Designing a minibinder against a thioredoxin-like fold protein

How does a binder cover greasy side chains without stranding the charges around them? That is the problem posed by this thioredoxin-like fold domain-containing protein from the Terrabacteria group, whose largely helical site mixes methionine, leucine and isoleucine with acidic and basic residues.

Target sequence: MNIKLVQKIKLDGNSCRKSAKVLNELKELNLLDKIDEIIAADERQQSDSKGFDLAKKYNVSSAPFFIVEKEGTTKIYTAYYRFMKDVFNIIVSEEDEISEMMAQNPELDYI

Starting binder, 78 residues: SEEEEYAKLKAFLQTLIGEAKVIKQPLVDKIDAILKAKGLEDNKGAQAAREAALKPKRDELKAIILNKVLAFVKELRQ

Predicted starting complex, target first:
Amino acid sequence: MNIKLVQKIKLDGNSCRKSAKVLNELKELNLLDKIDEIIAADERQQSDSKGFDLAKKYNVSSAPFFIVEKEGTTKIYTAYYRFMKDVFNIIVSEEDEISEMMAQNPELDYI
Amino acid sequence: SEEEEYAKLKAFLQTLIGEAKVIKQPLVDKIDAILKAKGLEDNKGAQAAREAALKPKRDELKAIILNKVLAFVKELRQ
Repeated sequence: MNIKLVQKIKLDGNSCRKSAKVLNELKELNLLDKIDEIIAADERQQSDSKGFDLAKKYNVSSAPFFIVEKEGTTKIYTAYYRFMKDVFNIIVSEEDEISEMMAQNPELDYI
Repeated sequence: SEEEEYAKLKAFLQTLIGEAKVIKQPLVDKIDAILKAKGLEDNKGAQAAREAALKPKRDELKAIILNKVLAFVKELRQ
């Protein structure tokens, strides 16, 4: 099993808030070592950034996201708590799971 | 199945969003009537104040939606 994490780096050179949160949580849980590759979707280098190439390849519009390759099968996770539950079998509260799902619904921004 | 659960959840969320927009509309109309009466519809400062005035109601409705979705999920998983 191979796990890639694509993080977004902003124009100011810092990780975006969502990417930084995910990386910090993985560190706190001692799971960062299980990520085989951390790839930058760097806004300063869009045409030359491997992370944006991967986002195009898998038709992903947001970062961070995970690419999980297992025995010829590739699965893309754009939902961090879904990834944690499916890949690491970590129990995630229903509130966290639903809050993440709601945050990925753009219609909530138009209320 | 997970796919069926997700579809039901998304449909329910869309219903709640529609209801929240209806609930918010009287406040939107009231604020916009005030701006129109003052000729401030195109004023950037007035539009910023409009968004600030709507934010508390938007936050309230989002919290209500979250609680309803959580209750819905608990019933689906029983």

Every structure and binding effect described here is computed, not measured. Each round makes substitutions in the best design so far, called the reference.

1. What happens on changing the binder's lysine 21 to tryptophan? Prediction: binding is about the same. A large aromatic ring replaces a charge on helix 1, but neither version is placed reliably on the target, so contacts offer no explanation.

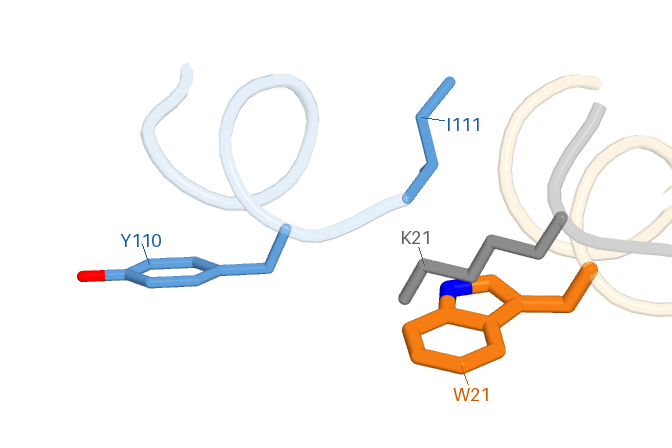
Lysine 21 to tryptophan with target Tyr110 and Ile111; close-ups show the old side chain gray, the new one orange and target residues blue. Only one of the repeated predictions is pictured each time, with dashes for its possible hydrogen bonds; the text goes by what most predictions agree on, which may be fewer bonds.

2. What about arginine 77 to leucine, at the end of helix 2? Prediction: the substitution is expected to hurt. It removes a positive charge, though without a dependable model of either complex, the cause stays open.

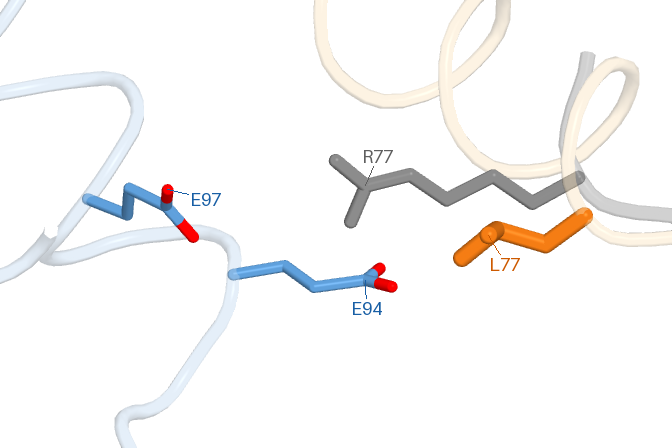
Arginine 77 to leucine, with target Glu94 and Glu97.

3. How does lysine 21 to tyrosine fare? Prediction: little changes. This second aromatic also leaves the binding arrangement unresolved, and the starting design remains the reference.

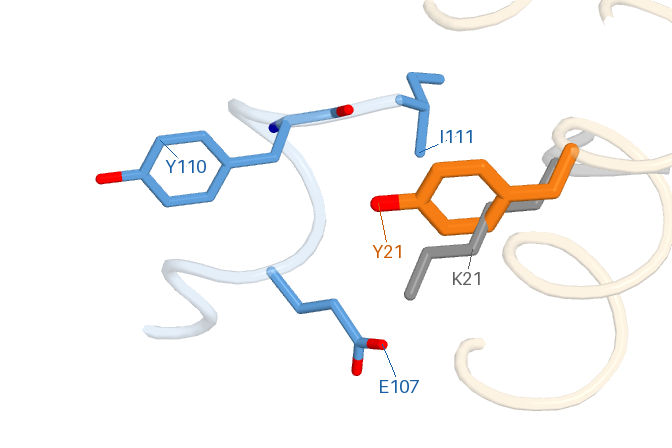
Lysine 21 to tyrosine, with target Glu107, Tyr110 and Ile111.

4. What follows from changing glutamate 3 to aspartate? Prediction: the variant is expected to bind better, and becomes the reference. The complex is now modelled with confidence, and Asp3, early in helix 1, forms salt bridges with target Lys75 and Arg82. Since the charge is unchanged, the shorter side chain presumably positions it better.

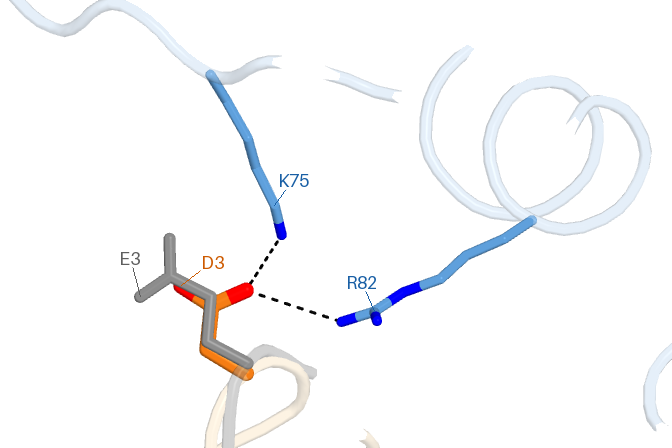
Glutamate 3 to aspartate, with target Lys75 and Arg82, the old binder overlaid on the new pose.

5. Suppose we change leucine 13 to lysine? Prediction: binding is far weaker. Leu13 on helix 1 rests against target Met102 and Asn105, whereas the lysine variant finds no convincing placement. Burying a charge against methionine is probably costly.

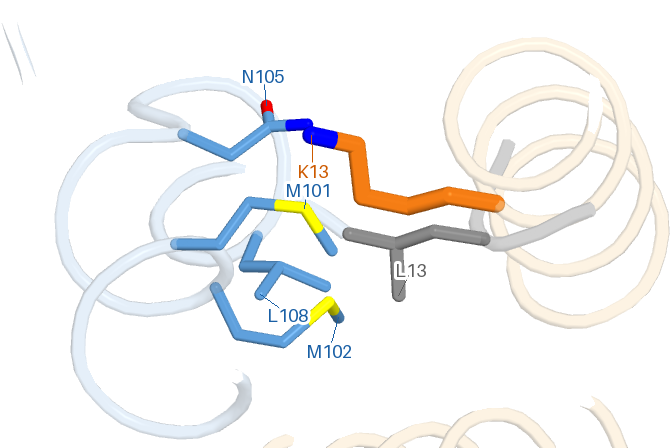
Leucine 13 to lysine, with target Met101, Met102, Asn105 and Leu108.

6. What does glutamate 2 to serine do? Prediction: it is expected to help, and is carried forward. Both residues make a backbone hydrogen bond to target Arg82. Glu2, however, holds a negative charge near target Asp86, while Ser2 hydrogen-bonds to that acid. Trading repulsion for attraction plausibly explains the gain, even though binder Asp3 now lies near Asp86.

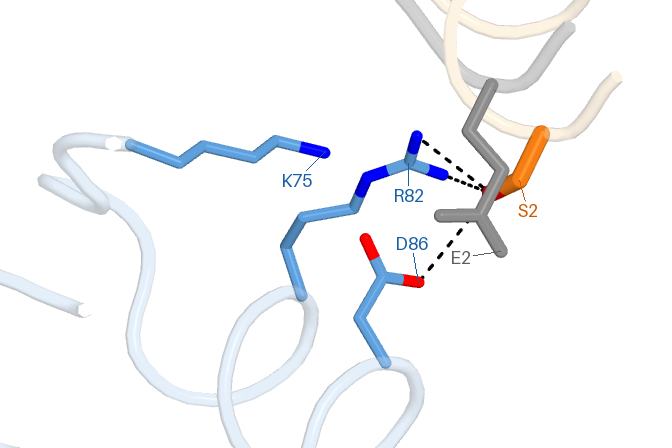
Glutamate 2 to serine, with target Lys75, Arg82 and Asp86.

7. How does arginine 77 to leucine behave in this reference? Prediction: the variant binds far worse. Although close to target Lys85, Arg77 forms salt bridges with target Glu94 and Glu97. Leucine can pair with neither, which may be why the complex becomes uncertain.

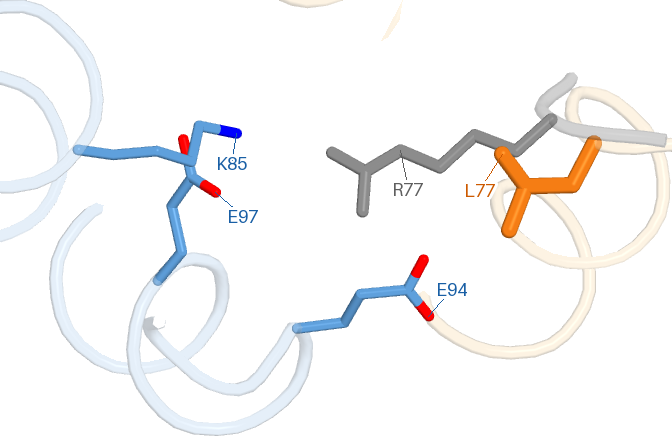
Arginine 77 to leucine, with target Lys85, Glu94 and Glu97.

8. And aspartate 3 to methionine? Prediction: this is expected to hurt greatly. The bridges to target Lys75 and Arg82 vanish, and methionine makes no lasting contact in their place. Those attractions apparently outweigh any repulsion between Asp3 and target Asp86.

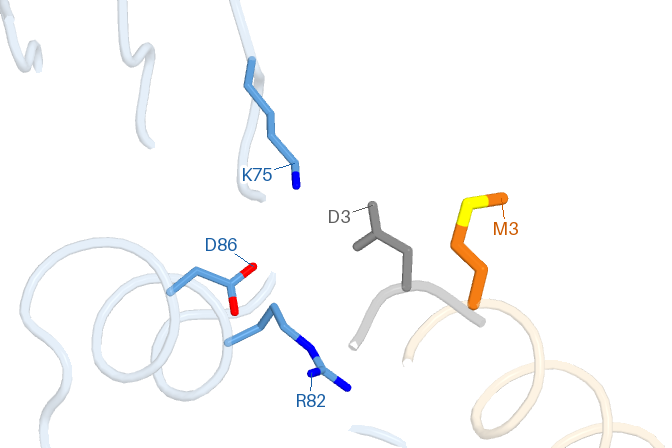
Aspartate 3 to methionine, with target Lys75, Arg82 and Asp86.

9. What comes of isoleucine 17 to methionine, on helix 1? Prediction: binding holds level, so isoleucine stays. Ile17 lies against target Glu107 and Leu108, and flexible methionine also reaches Asn105 and Ile111. The cost of ordering that longer chain may offset the added contact.

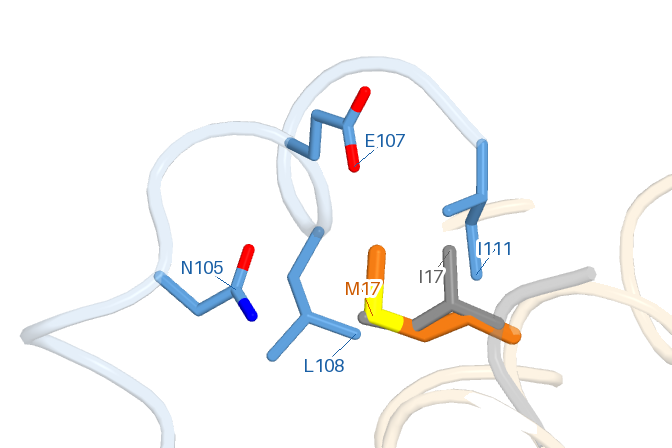
Isoleucine 17 to methionine, with target Asn105, Glu107, Leu108 and Ile111.

10. What if we change leucine 70 to arginine, on helix 2? Prediction: there is no clear difference. Leucine touches target Glu94, Glu95 and Ile98; arginine keeps the Ile98 contact and forms a salt bridge with Glu95. Meanwhile binder Leu66 loses target Ile98 and Met102, so gains and losses may cancel.

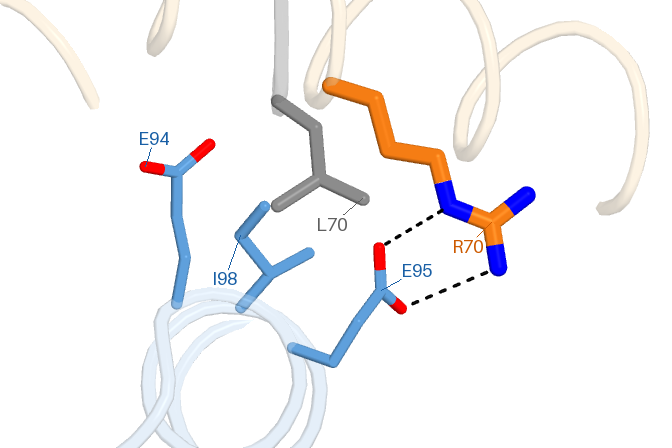
Leucine 70 to arginine, with target Glu94, Glu95 and Ile98.

11. What is the effect of alanine 20 to leucine? Prediction: binding is essentially unchanged. Either side chain only grazes target Ile111, suggesting that this helix 1 position is too peripheral for extra bulk to count.

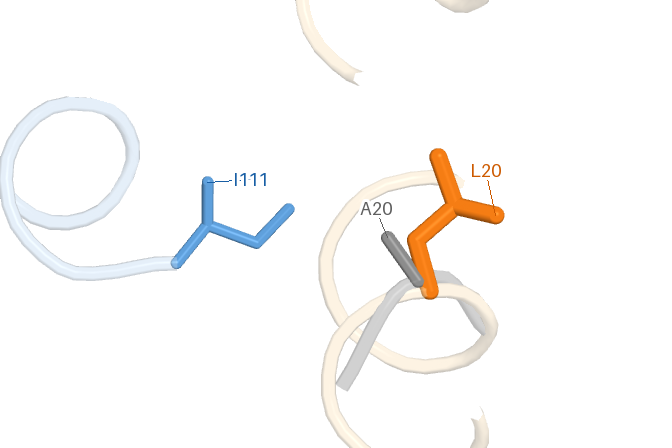
Alanine 20 to leucine, with target Ile111.

12. How do leucine 13 to tyrosine and isoleucine 65 to tryptophan fare together? Prediction: binding is weaker. Tyr13 keeps target Met101 and Met102, adds Asn105 and Leu108, and hydrogen-bonds to the Asn105 backbone. On helix 2, Trp65 trades target Met102 for Leu108, while binder Leu9 loses target Met101. The rings may disturb the fit around the methionines, but neither can be blamed alone.

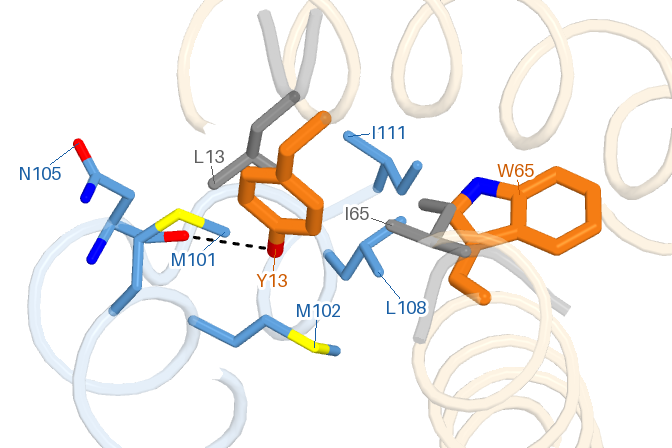
Leucine 13 to tyrosine and isoleucine 65 to tryptophan, with target Met101, Met102, Asn105 and Leu108.

13. What about lysine 10 to glutamate with lysine 24 to glutamine, both on helix 1? Prediction: binding is stronger, and both substitutions enter the reference. Lys10 only brushes target Met101, whereas Glu10 hydrogen-bonds to target Asn105, as binder Gln14 now does too. Gln24 stays against target Ile111 but lacks lysine's hydrogen bond to its backbone. Shedding positive charge may also suit this acidic stretch of the target, though the two contributions cannot be separated.

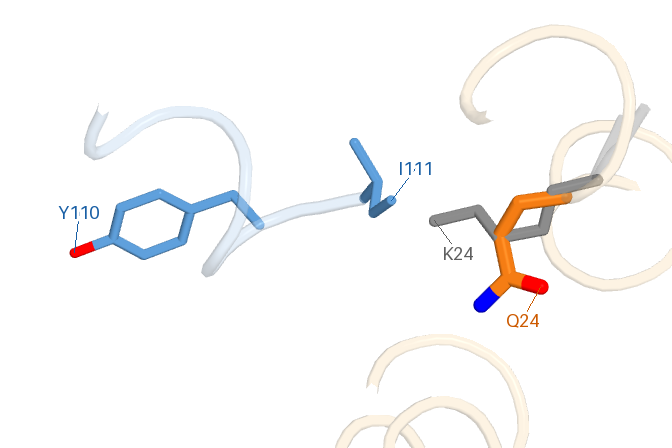
Lysine 24 to glutamine, with target Tyr110 and Ile111.

14. Where does valine 73 to isoleucine lead? Prediction: the variant binds about equally well, and valine stays. The larger helix 2 residue keeps target Glu94 and reaches Ile98, but the bond between binder Glu10 and target Asn105 disappears, perhaps evening the balance.

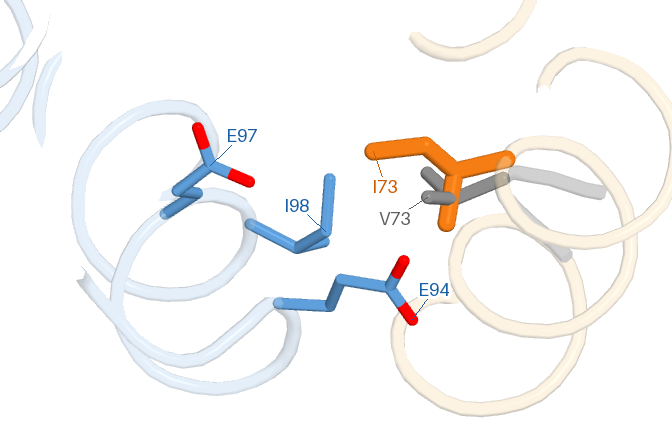
Valine 73 to isoleucine, with target Glu94, Glu97 and Ile98.

15. How about leucine 66 to phenylalanine, on the same helix? Prediction: it is expected neither to help nor to hurt. The ring retains target Ile98 and Met102 and adds Glu95, while binder Glu10 again loses its hydrogen bond. There seems to be room here for either hydrophobic side chain.

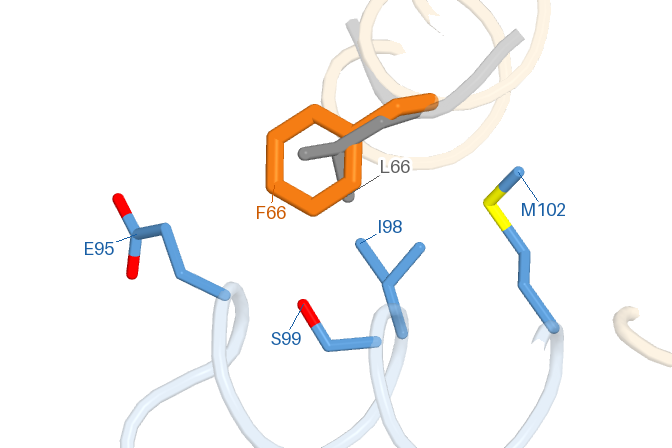
Leucine 66 to phenylalanine, with target Glu95, Ile98, Ser99 and Met102.

16. What results from tyrosine 6 to phenylalanine plus arginine 77 to tryptophan? Prediction: binding is much weaker. Tyr6 on helix 1 lies against target Arg82 and Met101 and hydrogen-bonds to Glu97. The pair removes both its hydroxyl and the Arg77 salt bridges, and no reliable complex emerges. Depriving Glu97 of both partners is a likely cause, but the hydroxyl's own worth is not isolated.

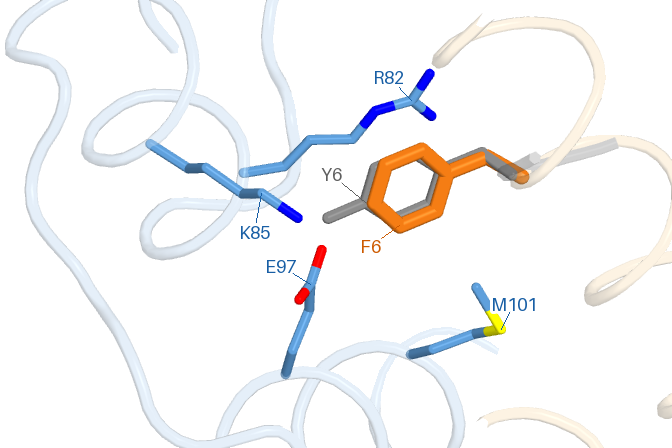
Tyrosine 6 to phenylalanine, with target Arg82, Lys85, Glu97 and Met101.

17. Suppose we combine valine 69 to lysine with arginine 77 to isoleucine? Prediction: the variant binds far worse. Its position on the target becomes uncertain. A charge replaces the valine that meets target Ile98, and a hydrocarbon replaces the partner of Glu94 and Glu97. Either mismatch could contribute.

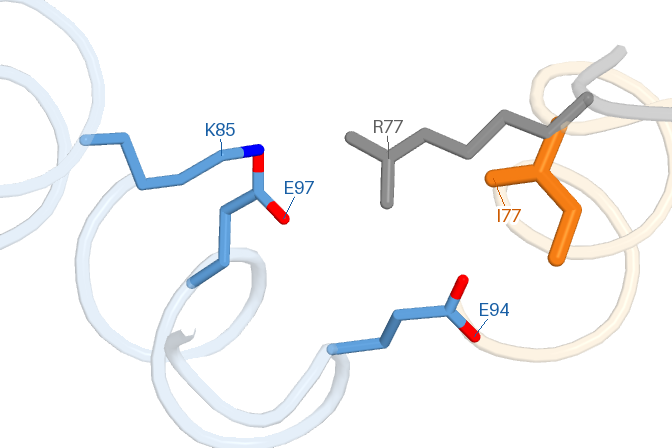
Arginine 77 to isoleucine, with target Lys85, Glu94 and Glu97, the variant overlaid on the reference pose.

18. What happens with lysine 21 to tyrosine and arginine 58 to leucine? Prediction: the pair is expected to hurt. Tyr21 still touches target Ile111 but gives up the salt bridge to Glu107. On helix 2, Leu58 contacts target Leu108, Asp109 and Ile111, but loses Tyr110 and arginine's hydrogen bonds to the Asp109 and Ile111 backbone. The lost polar contacts probably matter. Round 3 cannot assign the blame, since it tests tyrosine in a design with no settled interface.

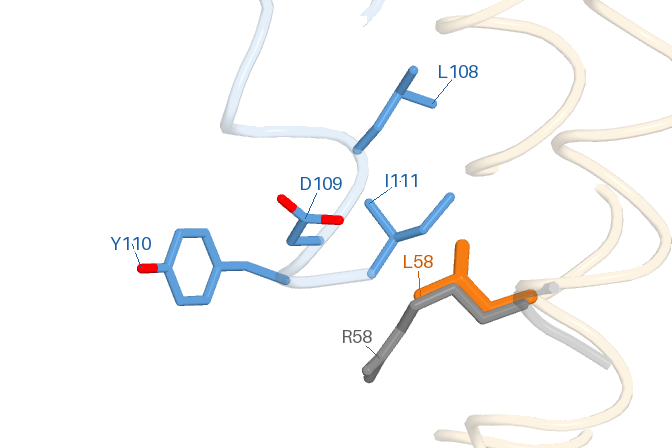
Arginine 58 to leucine, with target Leu108, Asp109, Tyr110 and Ile111.

The best design is the reference from round 13, predicted to bind far better than the start. It carries glutamate 2 to serine, glutamate 3 to aspartate, lysine 10 to glutamate and lysine 24 to glutamine.

Final sequence: SSDEEYAKLEAFLQTLIGEAKVIQQPLVDKIDAILKAKGLEDNKGAQAAREAALKPKRDELKAIILNKVLAFVKELRQ

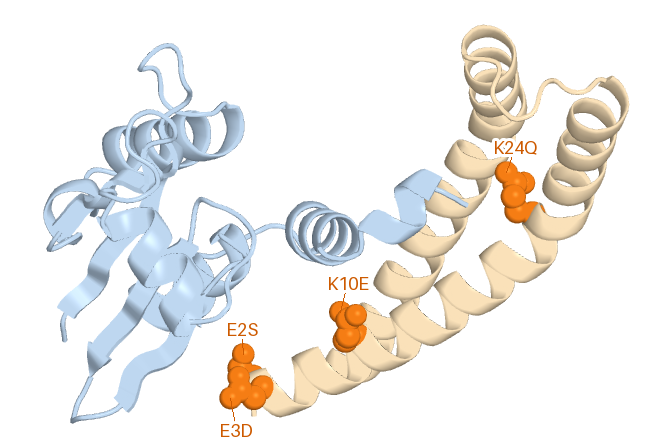
The whole final complex, with the target pale blue, the binder pale orange and side chains that differ from the start as orange spheres.

So what does this target want? The predictions favor a hydrophobic center, with binder Leu9, Leu13, Ile17, Ile65, Leu66 and Val69 covering target Ile98, Met101, Met102 and Leu108. Around it they favor matched polar groups, most clearly a short acid at binder position 3 for target Lys75 and Arg82, serine at 2 for Asp86, and arginine at 77 for Glu94 and Glu97. Paired substitutions lend less direct support to binder Tyr6 for target Glu97, Glu10 for Asn105, Lys21 for Glu107, and Arg58 for the backbone at the target's end.

The predictions argue against a positive charge at binder position 13, large rings at 13 and 65 together, and hydrophobic replacements at 3 or 77. Extra reach or bulk at 17, 20, 66 or 73 is tolerated, but brings no predicted gain.